# Editing a minibinder against a GNAT family N-acetyltransferase

The target was a GNAT family N-acetyltransferase from Lactobacillaceae.

Target sequence: MICSVIIKNNKLAFQEYKTMSQKLSFQKASENDLEQIVSMYRISFKKLYDRYHDEKTSPYKEPAEVIQRKIRQNSSFFFFITEDRVRVGLIRVMLDPKQPNAKISPLLVLPSFQGQKIAQHALAAIENLFPDIKTWYVDTIKQEDKLVHLYLKCGYKIIEDKNQNIQPGMDLVFFSKES

Starting binder sequence: MSLDDEFNKVLNEKYVKIRQILRRHDGDLSEDELVDIFVELVMKSIGISEEEAREVLRRKLREIWIKFWGSDPI

Here is the predicted structure of the unmutated complex.
């Protein structure tokens, strides 16, 4: 019986979790999953890279070595977003070492599964895996109206006066959500 | 302009450079290591002493974490 969701070792012990509103679950990734995670980065960030040509900060070309180090970090967790045992997306949770805060980066859904509210449901469900977290952080591209709308709909609020220009026509906007 | 305002201006103007430096260090830095890496940049950018630069860096660690860690938008 895997439906009994128990977090016995607080933020590091994970079990498959399903939400009441959708059959999403999270499967913790390991270094064995590096090739698939790299593939998901390349597939999922290509459209944004093609639009902005952000050569300096885009995750599109992030080296596999850097992604591997993110998997190894003690305060960093990659989860596959699964729907009926299919890996449809990826979400990374980073824990603040000093405060009960977490940052999500990245959140991606494979293009063939977009438009099904998977990202919305994953954002809601991930909070249940981390019940001790009081504040959640994300950032996205200000000019991507659909991404901004996603986070606002999920209860995130814009952090005023923190916008960050990356290049002409591309700015980051930062969000927080209290749990 | 206050020291905190000048510091925030440095973070905004040097955002890409700071991200590239942090990526080189694997993003798993202690507080002292983060301060050590950026003290010279802050001193030169604001024109303050090493002691003042270290003090503002330590005070602003949470804002640095929020601004720079894991900036992989969807």
């Amino acid at each position: 019986m895997i439906c009994s969701v128990i977090i016995k070792n607080n933020k590091l012990a994970f079990q498959e979790y399903k939400t009441m509103s959708q059959k999403l679950s999270f499967q913790k990734a390991s270094e064995n999953d590096l090739e698939q995670i790299v593939s998901m980065y390349r597939i999922s960030f290509k459209k944004l890279y093609d639009r902005y040509h952000d050569e300096k900060t885009s995750p599109y070309k992030e080296p596999a070595e850097v992604i591997q180090r993110k998997i190894r970090q003690n305060s960093s967790f990659f989860f596959f977003i699964t729907e009926d045992r299919v890996r449809v997306g990826l979400i990374r949770v980073m824990l603040d070492p000093k405060q009960p805060n977490a940052k999500i980066s990245p959140l991606l859904v494979l293009p063939s599964f977009q438009g099904q509210k998977i990202a919305q449901h994953a954002l809601a469900a991930i909070e249940n895996l981390f019940p001790d977290i009081k504040t959640w952080y994300v950032d996205t591209i200000k000019q991507e109206d659909k991404l901004v709308h996603l986070y606002l709909k999920c209860g995130y609020k814009i952090i005023e006066d923190k916008n960050q220009n990356i290049q002409p026509g591309m700015d980051l906007v930062f969000f927080s959500k209290e749990s | 302009m206050s020291l905190d305002d000048e510091f925030n201006k440095v973070l905004n103007e040097k955002y890409v450079k700071i991200r590239q430096i942090l990526r080189r260090h694997d993003g798993d830095l202690s507080e002292d290591e983060l301060v050590d890496i950026f003290v010279e940049l802050v001193m030169k950018s604001i024109g303050i002493s090493e002691e003042e630069a270290r003090e503002v860096l330590r005070r602003k660690l949470r804002e640095i974490w929020i601004k720079f860690w894991g900036s992989d938008p969807i």

All structures and outcomes described here were computed predictions, untested by experiment.

## R19E

The R19E candidate was predicted to bind far more loosely than the starting design, the first incumbent. Arg19, in the binder's first helix, had rested against target Thr57 and hydrogen-bonded to its backbone. With glutamate there, no reliable binding arrangement emerged. Glutamate is shorter, opposite in charge and unable to donate a hydrogen bond to a backbone carbonyl, any of which may have mattered.

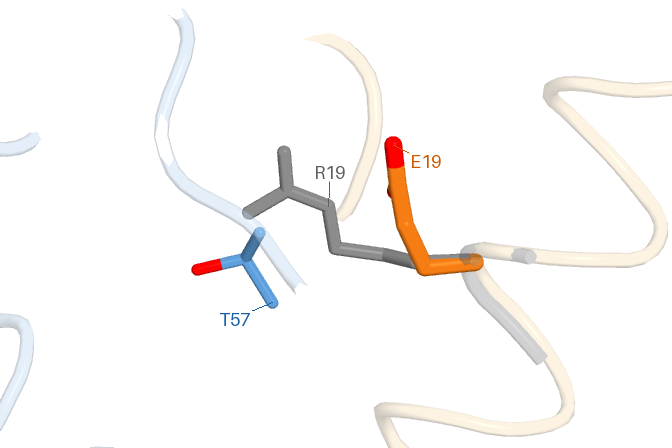
R19E is overlaid on the earlier pose near target Thr57, with the old side chain in gray, the new one in orange and target residues in blue. Dashes in these pictures mark polar contacts in a single prediction; the text counts only contacts that most of the models share.

## W65D and G70T

Versus the incumbent, the candidate with W65D and G70T was predicted to be the weaker binder. Trp65, in the binder's third helix, had lain against target Asp96, Ala102 and Lys103, whereas aspartate touched only Pro97. In the following binder loop, Gly70 had grazed target Arg92, Met94 and Ser105, and threonine made no lasting contact. The binder shifted, and its Val16 left target Lys56 and Thr57. Losing the broad indole ring was a plausible cause, although the two edits could not be separated.

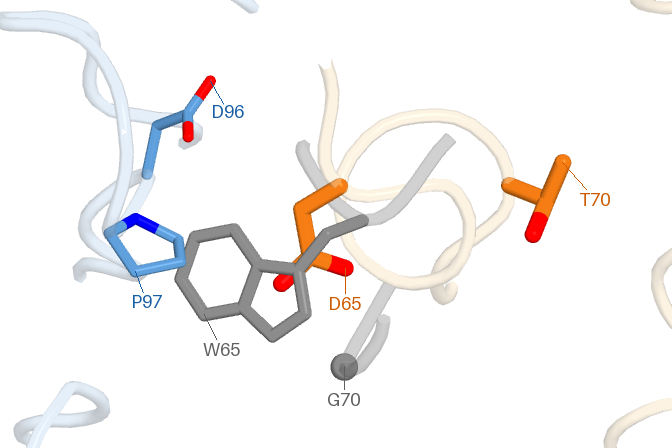
W65D and G70T are shown near target Asp96 and Pro97, with the old binder overlaid on the new pose.

## P73Y

P73Y helped binding in the prediction, and this candidate became the incumbent. Pro73, in the binder's C-terminal loop, had touched target Thr140 and Ile141. Tyrosine kept the Ile141 contact, reached Ser58, Pro59, Met170 and Leu172, and hydrogen-bonded to Ser58. Its chemistry appeared to suit this mixed site, offering a ring to the nonpolar residues and a hydroxyl to the neighboring polar loop.

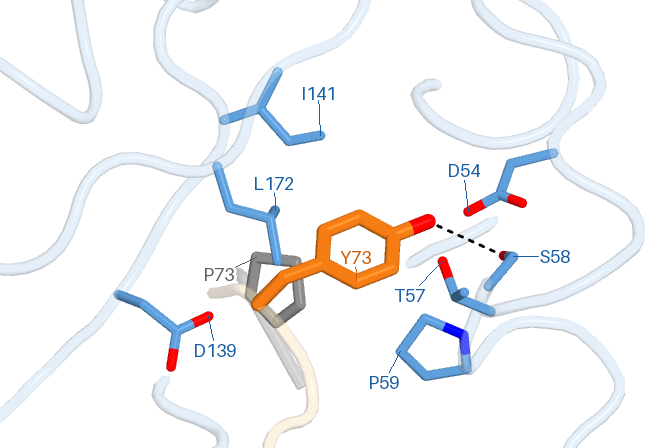
P73Y is shown among target residues including Ser58, Pro59, Ile141 and Leu172.

## F68W and Y73V

The binder carrying F68W and Y73V was predicted to grip the target less tightly than the incumbent. Phe68, in the third helix, had only brushed target Lys103, and tryptophan found no consistent partner. Valine at binder position 73 retained target Ile141 and Leu172 but gave up Ser58, Pro59 and Met170. Backbone hydrogen bonds from binder Trp69 to target Lys103 and from binder Ile74 to target Leu107 also disappeared. Valine was probably too small to span the site, though F68W may have contributed.

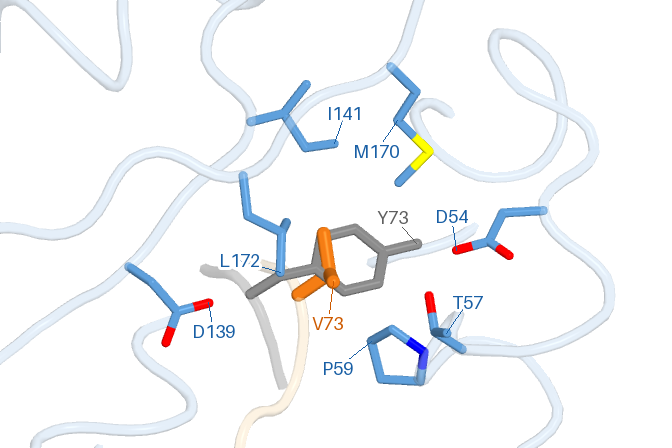
Y73V is shown near target Pro59, Ile141, Met170 and Leu172.

## I66R and Y73L

Introducing I66R and Y73L greatly decreased predicted affinity. Ile66, in the binder's third helix, had nestled against target Tyr137 and Lys162 while its backbone hydrogen-bonded to Lys103. Arginine brought a positive charge to this lysine-flanked position, and leucine removed the ring and hydroxyl of binder Tyr73. Either edit could have been disruptive, and the candidate yielded no dependable pose from which to judge.

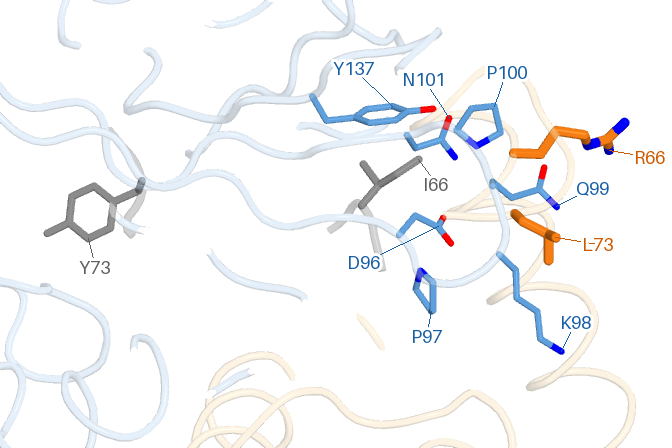
The I66R and Y73L candidate is overlaid on the earlier pose near target Asp96, Gln99, Asn101 and Tyr137.

## E63W and G70L

Together, E63W and G70L had essentially no effect on predicted binding, and the incumbent stayed. Glu63, in the binder's third helix, had scarcely reached target Lys162, whereas tryptophan lay against both Lys162 and Phe174. Leucine at binder position 70 touched target Lys70, Arg92 and Met94, and its backbone hydrogen-bonded to Arg92 in place of Ser105. Meanwhile, binder Trp65 lost target Asn101 and Tyr137, and binder Trp69 lost its bond to Lys103. The gains and losses may have cancelled.

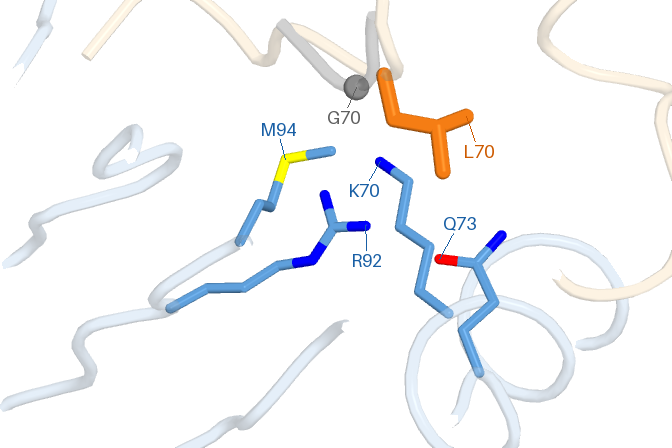
G70L is shown beside target Lys70, Gln73, Arg92 and Met94.

## R24N and E63D

The candidate with R24N and E63D was predicted to bind more tightly and became the incumbent, with P73Y retained. Arg24, in the binder's first helix, had made glancing contact with target Arg69, and asparagine had no regular partner. Aspartate at binder position 63 formed a salt bridge with target Lys162, which the longer glutamate had hardly touched. A better-placed negative charge, relief of repulsion between the two arginines, or both could have explained the gain.

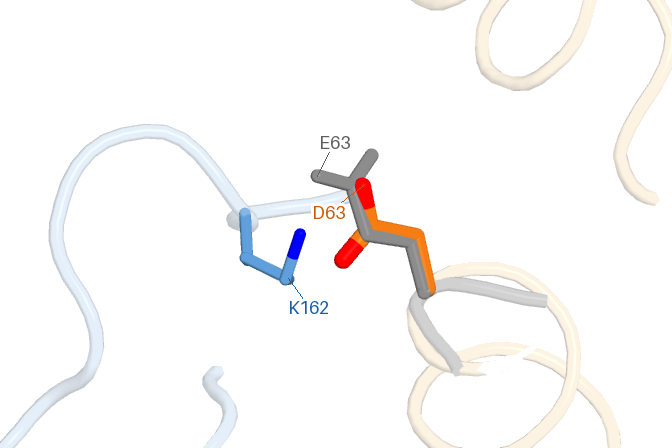
E63D is shown with target Lys162.

## W65E and I66D

Versus the incumbent, the candidate with W65E and I66D was expected to be a much weaker binder. Binder Trp65 had covered target Asp96, Asn101, Ala102, Lys103 and Tyr137, with binder Ile66 alongside on Tyr137 and Lys162. No credible pose was found once both were acidic. The nearby target lysines evidently did not make carboxylates welcome everywhere, perhaps because this patch depended on nonpolar packing and also held the negative Asp96.

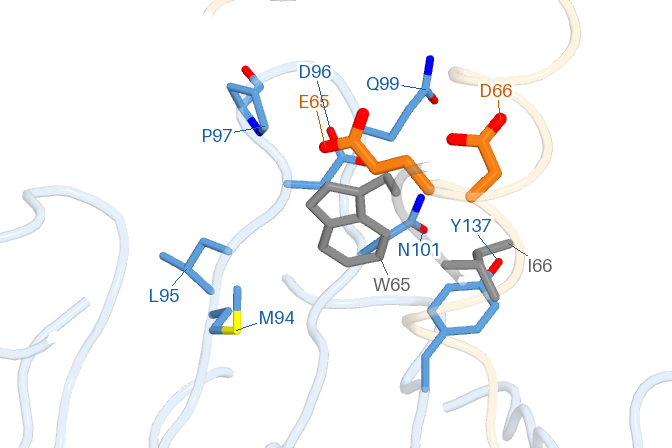
W65E and I66D are overlaid on the earlier pose near target Met94, Asp96, Asn101 and Tyr137.

## H25Y

H25Y neither helped nor hurt predicted binding and was not kept. His25, in the loop after the binder's first helix, had only skimmed target Arg69, and tyrosine made no persistent contact. A larger ring apparently offered little at the fringe of the interface.

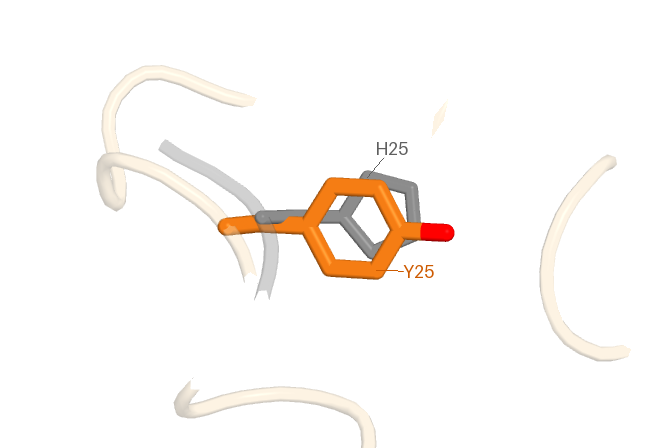
H25Y is shown with no target residue close enough to be drawn.

## D63A and Y73K

The binder carrying D63A and Y73K was predicted to hold the target far less tightly. Alanine at binder position 63 abolished the salt bridge with target Lys162. Lysine at position 73 still reached target Ile141, Met170 and Leu172 and hydrogen-bonded to Thr57, but lost tyrosine's contacts with Asp54, Ser58 and Pro59. Binder Lys67 also came away from target Phe174. A flexible, charged chain was probably a poor substitute for the ring, but its cost could not be distinguished from that of the missing salt bridge.

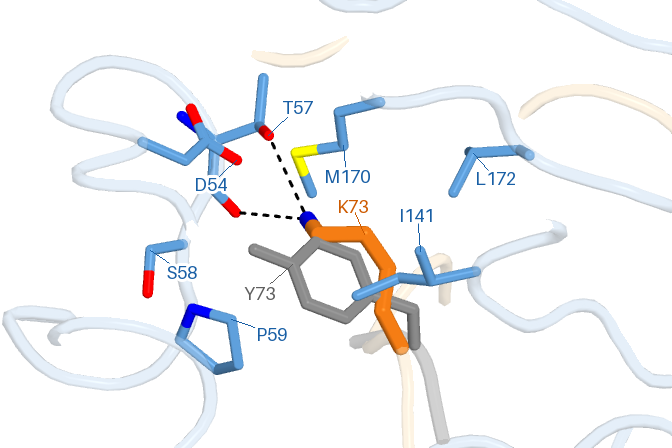
Y73K is shown among target residues including Thr57, Ile141, Met170 and Leu172.

## N12K and L61F

Introducing N12K and L61F increased predicted affinity, and both edits joined the previous three in a new incumbent. Position 12, in the binder's first helix, hydrogen-bonded to target Gln164 through its backbone before and after the edit. Leu61, in the third helix, had lacked a stable partner, whereas phenylalanine met target Pro97. Nearby, binder Arg62 gained a salt bridge with target Asp96, and binder Trp65 reached target Met94. Aromatic rings pack well against proline, so L61F offered the more visible explanation, but neither edit was tried alone.

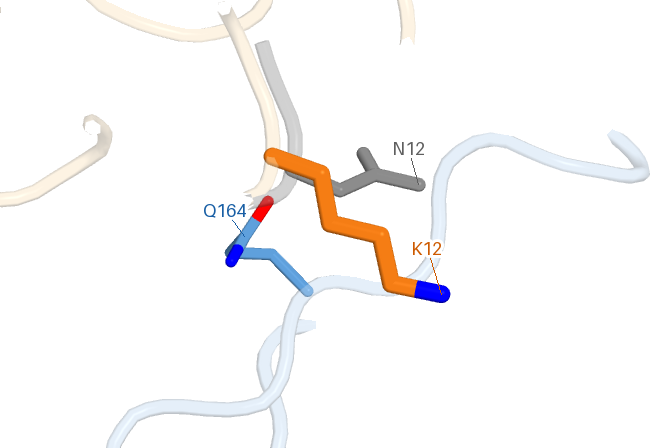
N12K is shown with target Gln164.

## W65F

W65F weakened predicted binding. Phenylalanine preserved the binder's packing against target Leu95, Asp96, Ala102 and Lys103 and added Tyr137, but lost Met94 and the backbone hydrogen bond to Lys103. Binder Arg62 also gave up its salt bridge with target Asp96. This isolated edit suggested that an aromatic ring was not sufficient, and that the larger indole filled the site and positioned its neighbors better.

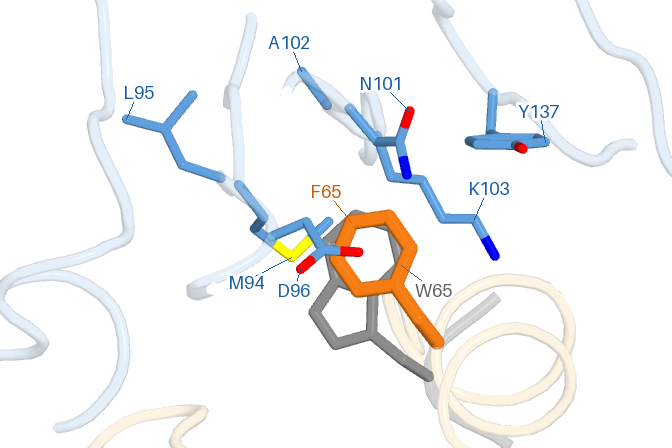
W65F is shown among target residues including Met94, Asp96, Lys103 and Tyr137.

## R19M and L29F

The candidate with R19M and L29F was predicted to bind more loosely than the incumbent. Methionine at binder position 19 lost arginine's hydrogen bond to the backbone of target Thr57, although binder Arg23 picked up such a bond. At binder loop position 29, leucine and phenylalanine alike only grazed target Pro97. Together with R19E, the result pointed to a preference for arginine at position 19, though an effect of L29F could not be excluded.

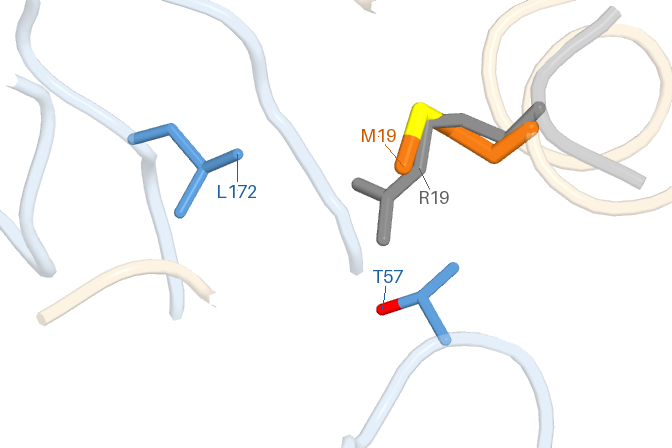
R19M is shown near target Thr57 and Leu172.

## V16F and W65F

Versus the incumbent, the candidate with V16F and W65F was predicted to be the weaker binder. Val16, in the binder's first helix, had touched target Lys56, and phenylalanine extended to Thr57 and Ile166 as well. Binder Phe65 again lacked the Met94 contact and the hydrogen bond to target Lys103. Since W65F had been unfavorable alone, it probably accounted for the decline, which the added packing did not rescue.

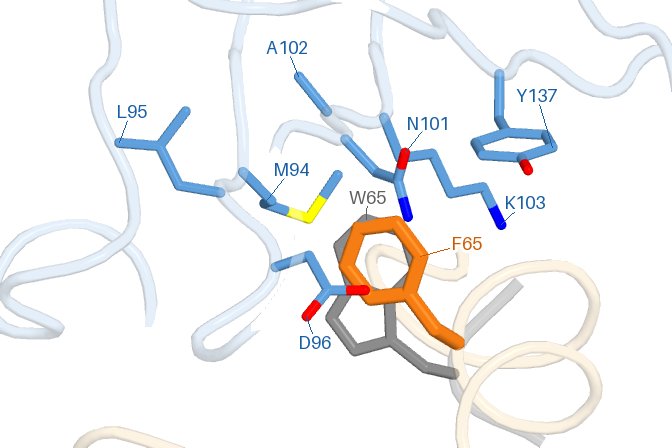
W65F, in the candidate also carrying V16F, is shown near target Met94, Asp96, Lys103 and Tyr137.

## V16F

Evaluated alone, V16F made no appreciable difference to predicted binding and was not kept. The ring again reached target Lys56, Thr57 and Ile166, but binder Tyr15 lost target Leu172 and binder Trp69 lost target Met94. The edit seemed to trade one set of contacts for another, supporting W65F as the cause of the preceding decline.

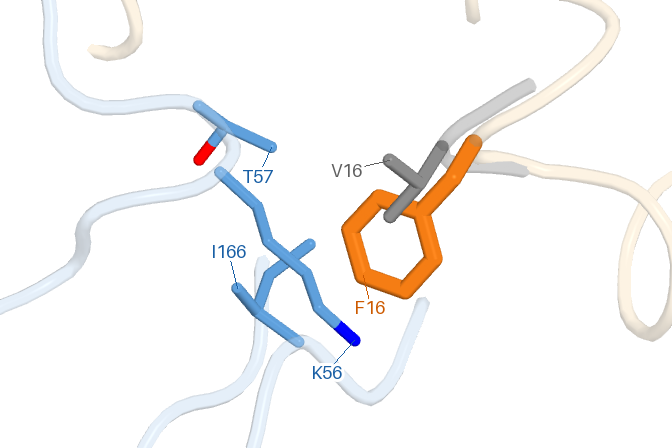
V16F is shown with target Lys56, Thr57 and Ile166.

## H25Y and K67M

The binder carrying H25Y and K67M was predicted to grip the target about as tightly as the incumbent, which remained in place. Binder position 25 stayed marginal to target Arg69. Lys67, in the third helix, had hydrogen-bonded to target Gln164 and lain against it and Phe174. Methionine exchanged Gln164 for Lys162 but kept Phe174, suggesting that a long aliphatic chain could serve here without the hydrogen bond.

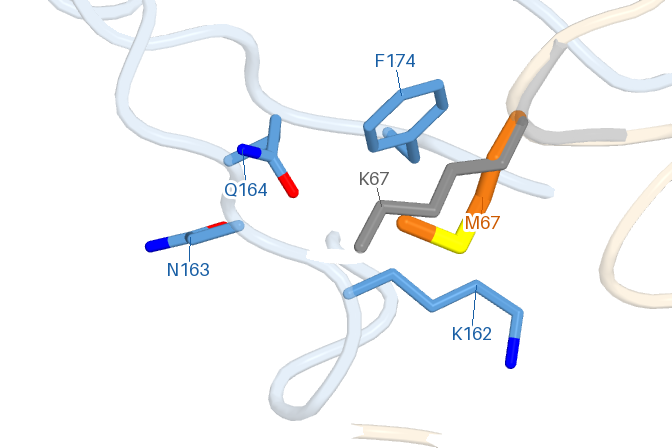
K67M is shown near target Lys162, Asn163, Gln164 and Phe174.

## The resulting design

The best design carried N12K, R24N, L61F, E63D and P73Y. It was predicted to bind far better than the starting design, with a confidently modelled interface.

Final binder sequence: MSLDDEFNKVLKEKYVKIRQILRNHDGDLSEDELVDIFVELVMKSIGISEEEAREVLRRKFRDIWIKFWGSDYI

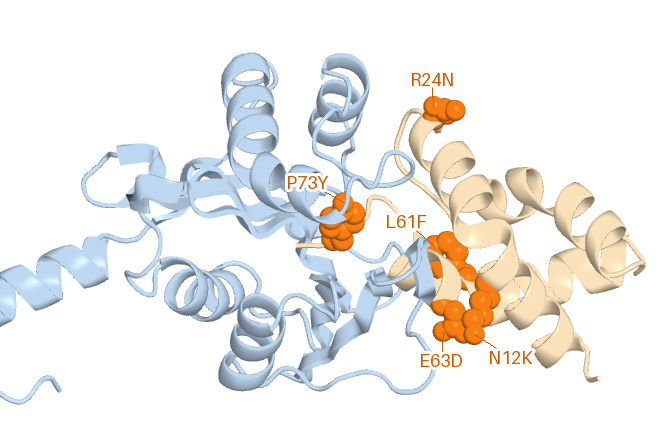
The whole final complex is shown with the target in pale blue, the binder in pale orange and the side chains that differ from the start as orange spheres.

## What the target wanted from a binder

The predictions favored an interface carried largely by the binder's third helix and C-terminal loop. Single edits gave the clearest evidence: tyrosine at binder position 73, spanning target Ser58, Pro59, Ile141, Met170 and Leu172; tryptophan at 65, covering the region from target Met94 to Lys103; and arginine at 19, bonded to the backbone of target Thr57.

Paired edits lent more tentative support to nonpolar Ile66 against target Tyr137, Asp63 opposite target Lys162, and Phe61 on target Pro97. Binder Asp72, paired with target Lys70 and Arg92, and binder Ile74, against target Phe45, Leu48 and Leu147, also sat in the modelled interface but were never varied.

The predictions argued against charged residues at binder positions 65 and 66, a smaller ring at 65, and replacing Arg19 or Tyr73 with any of the alternatives tried. Extra bulk at 16 or 25 brought no predicted benefit. Larger side chains appeared most useful where they reached more of the target while leaving the existing anchors in place.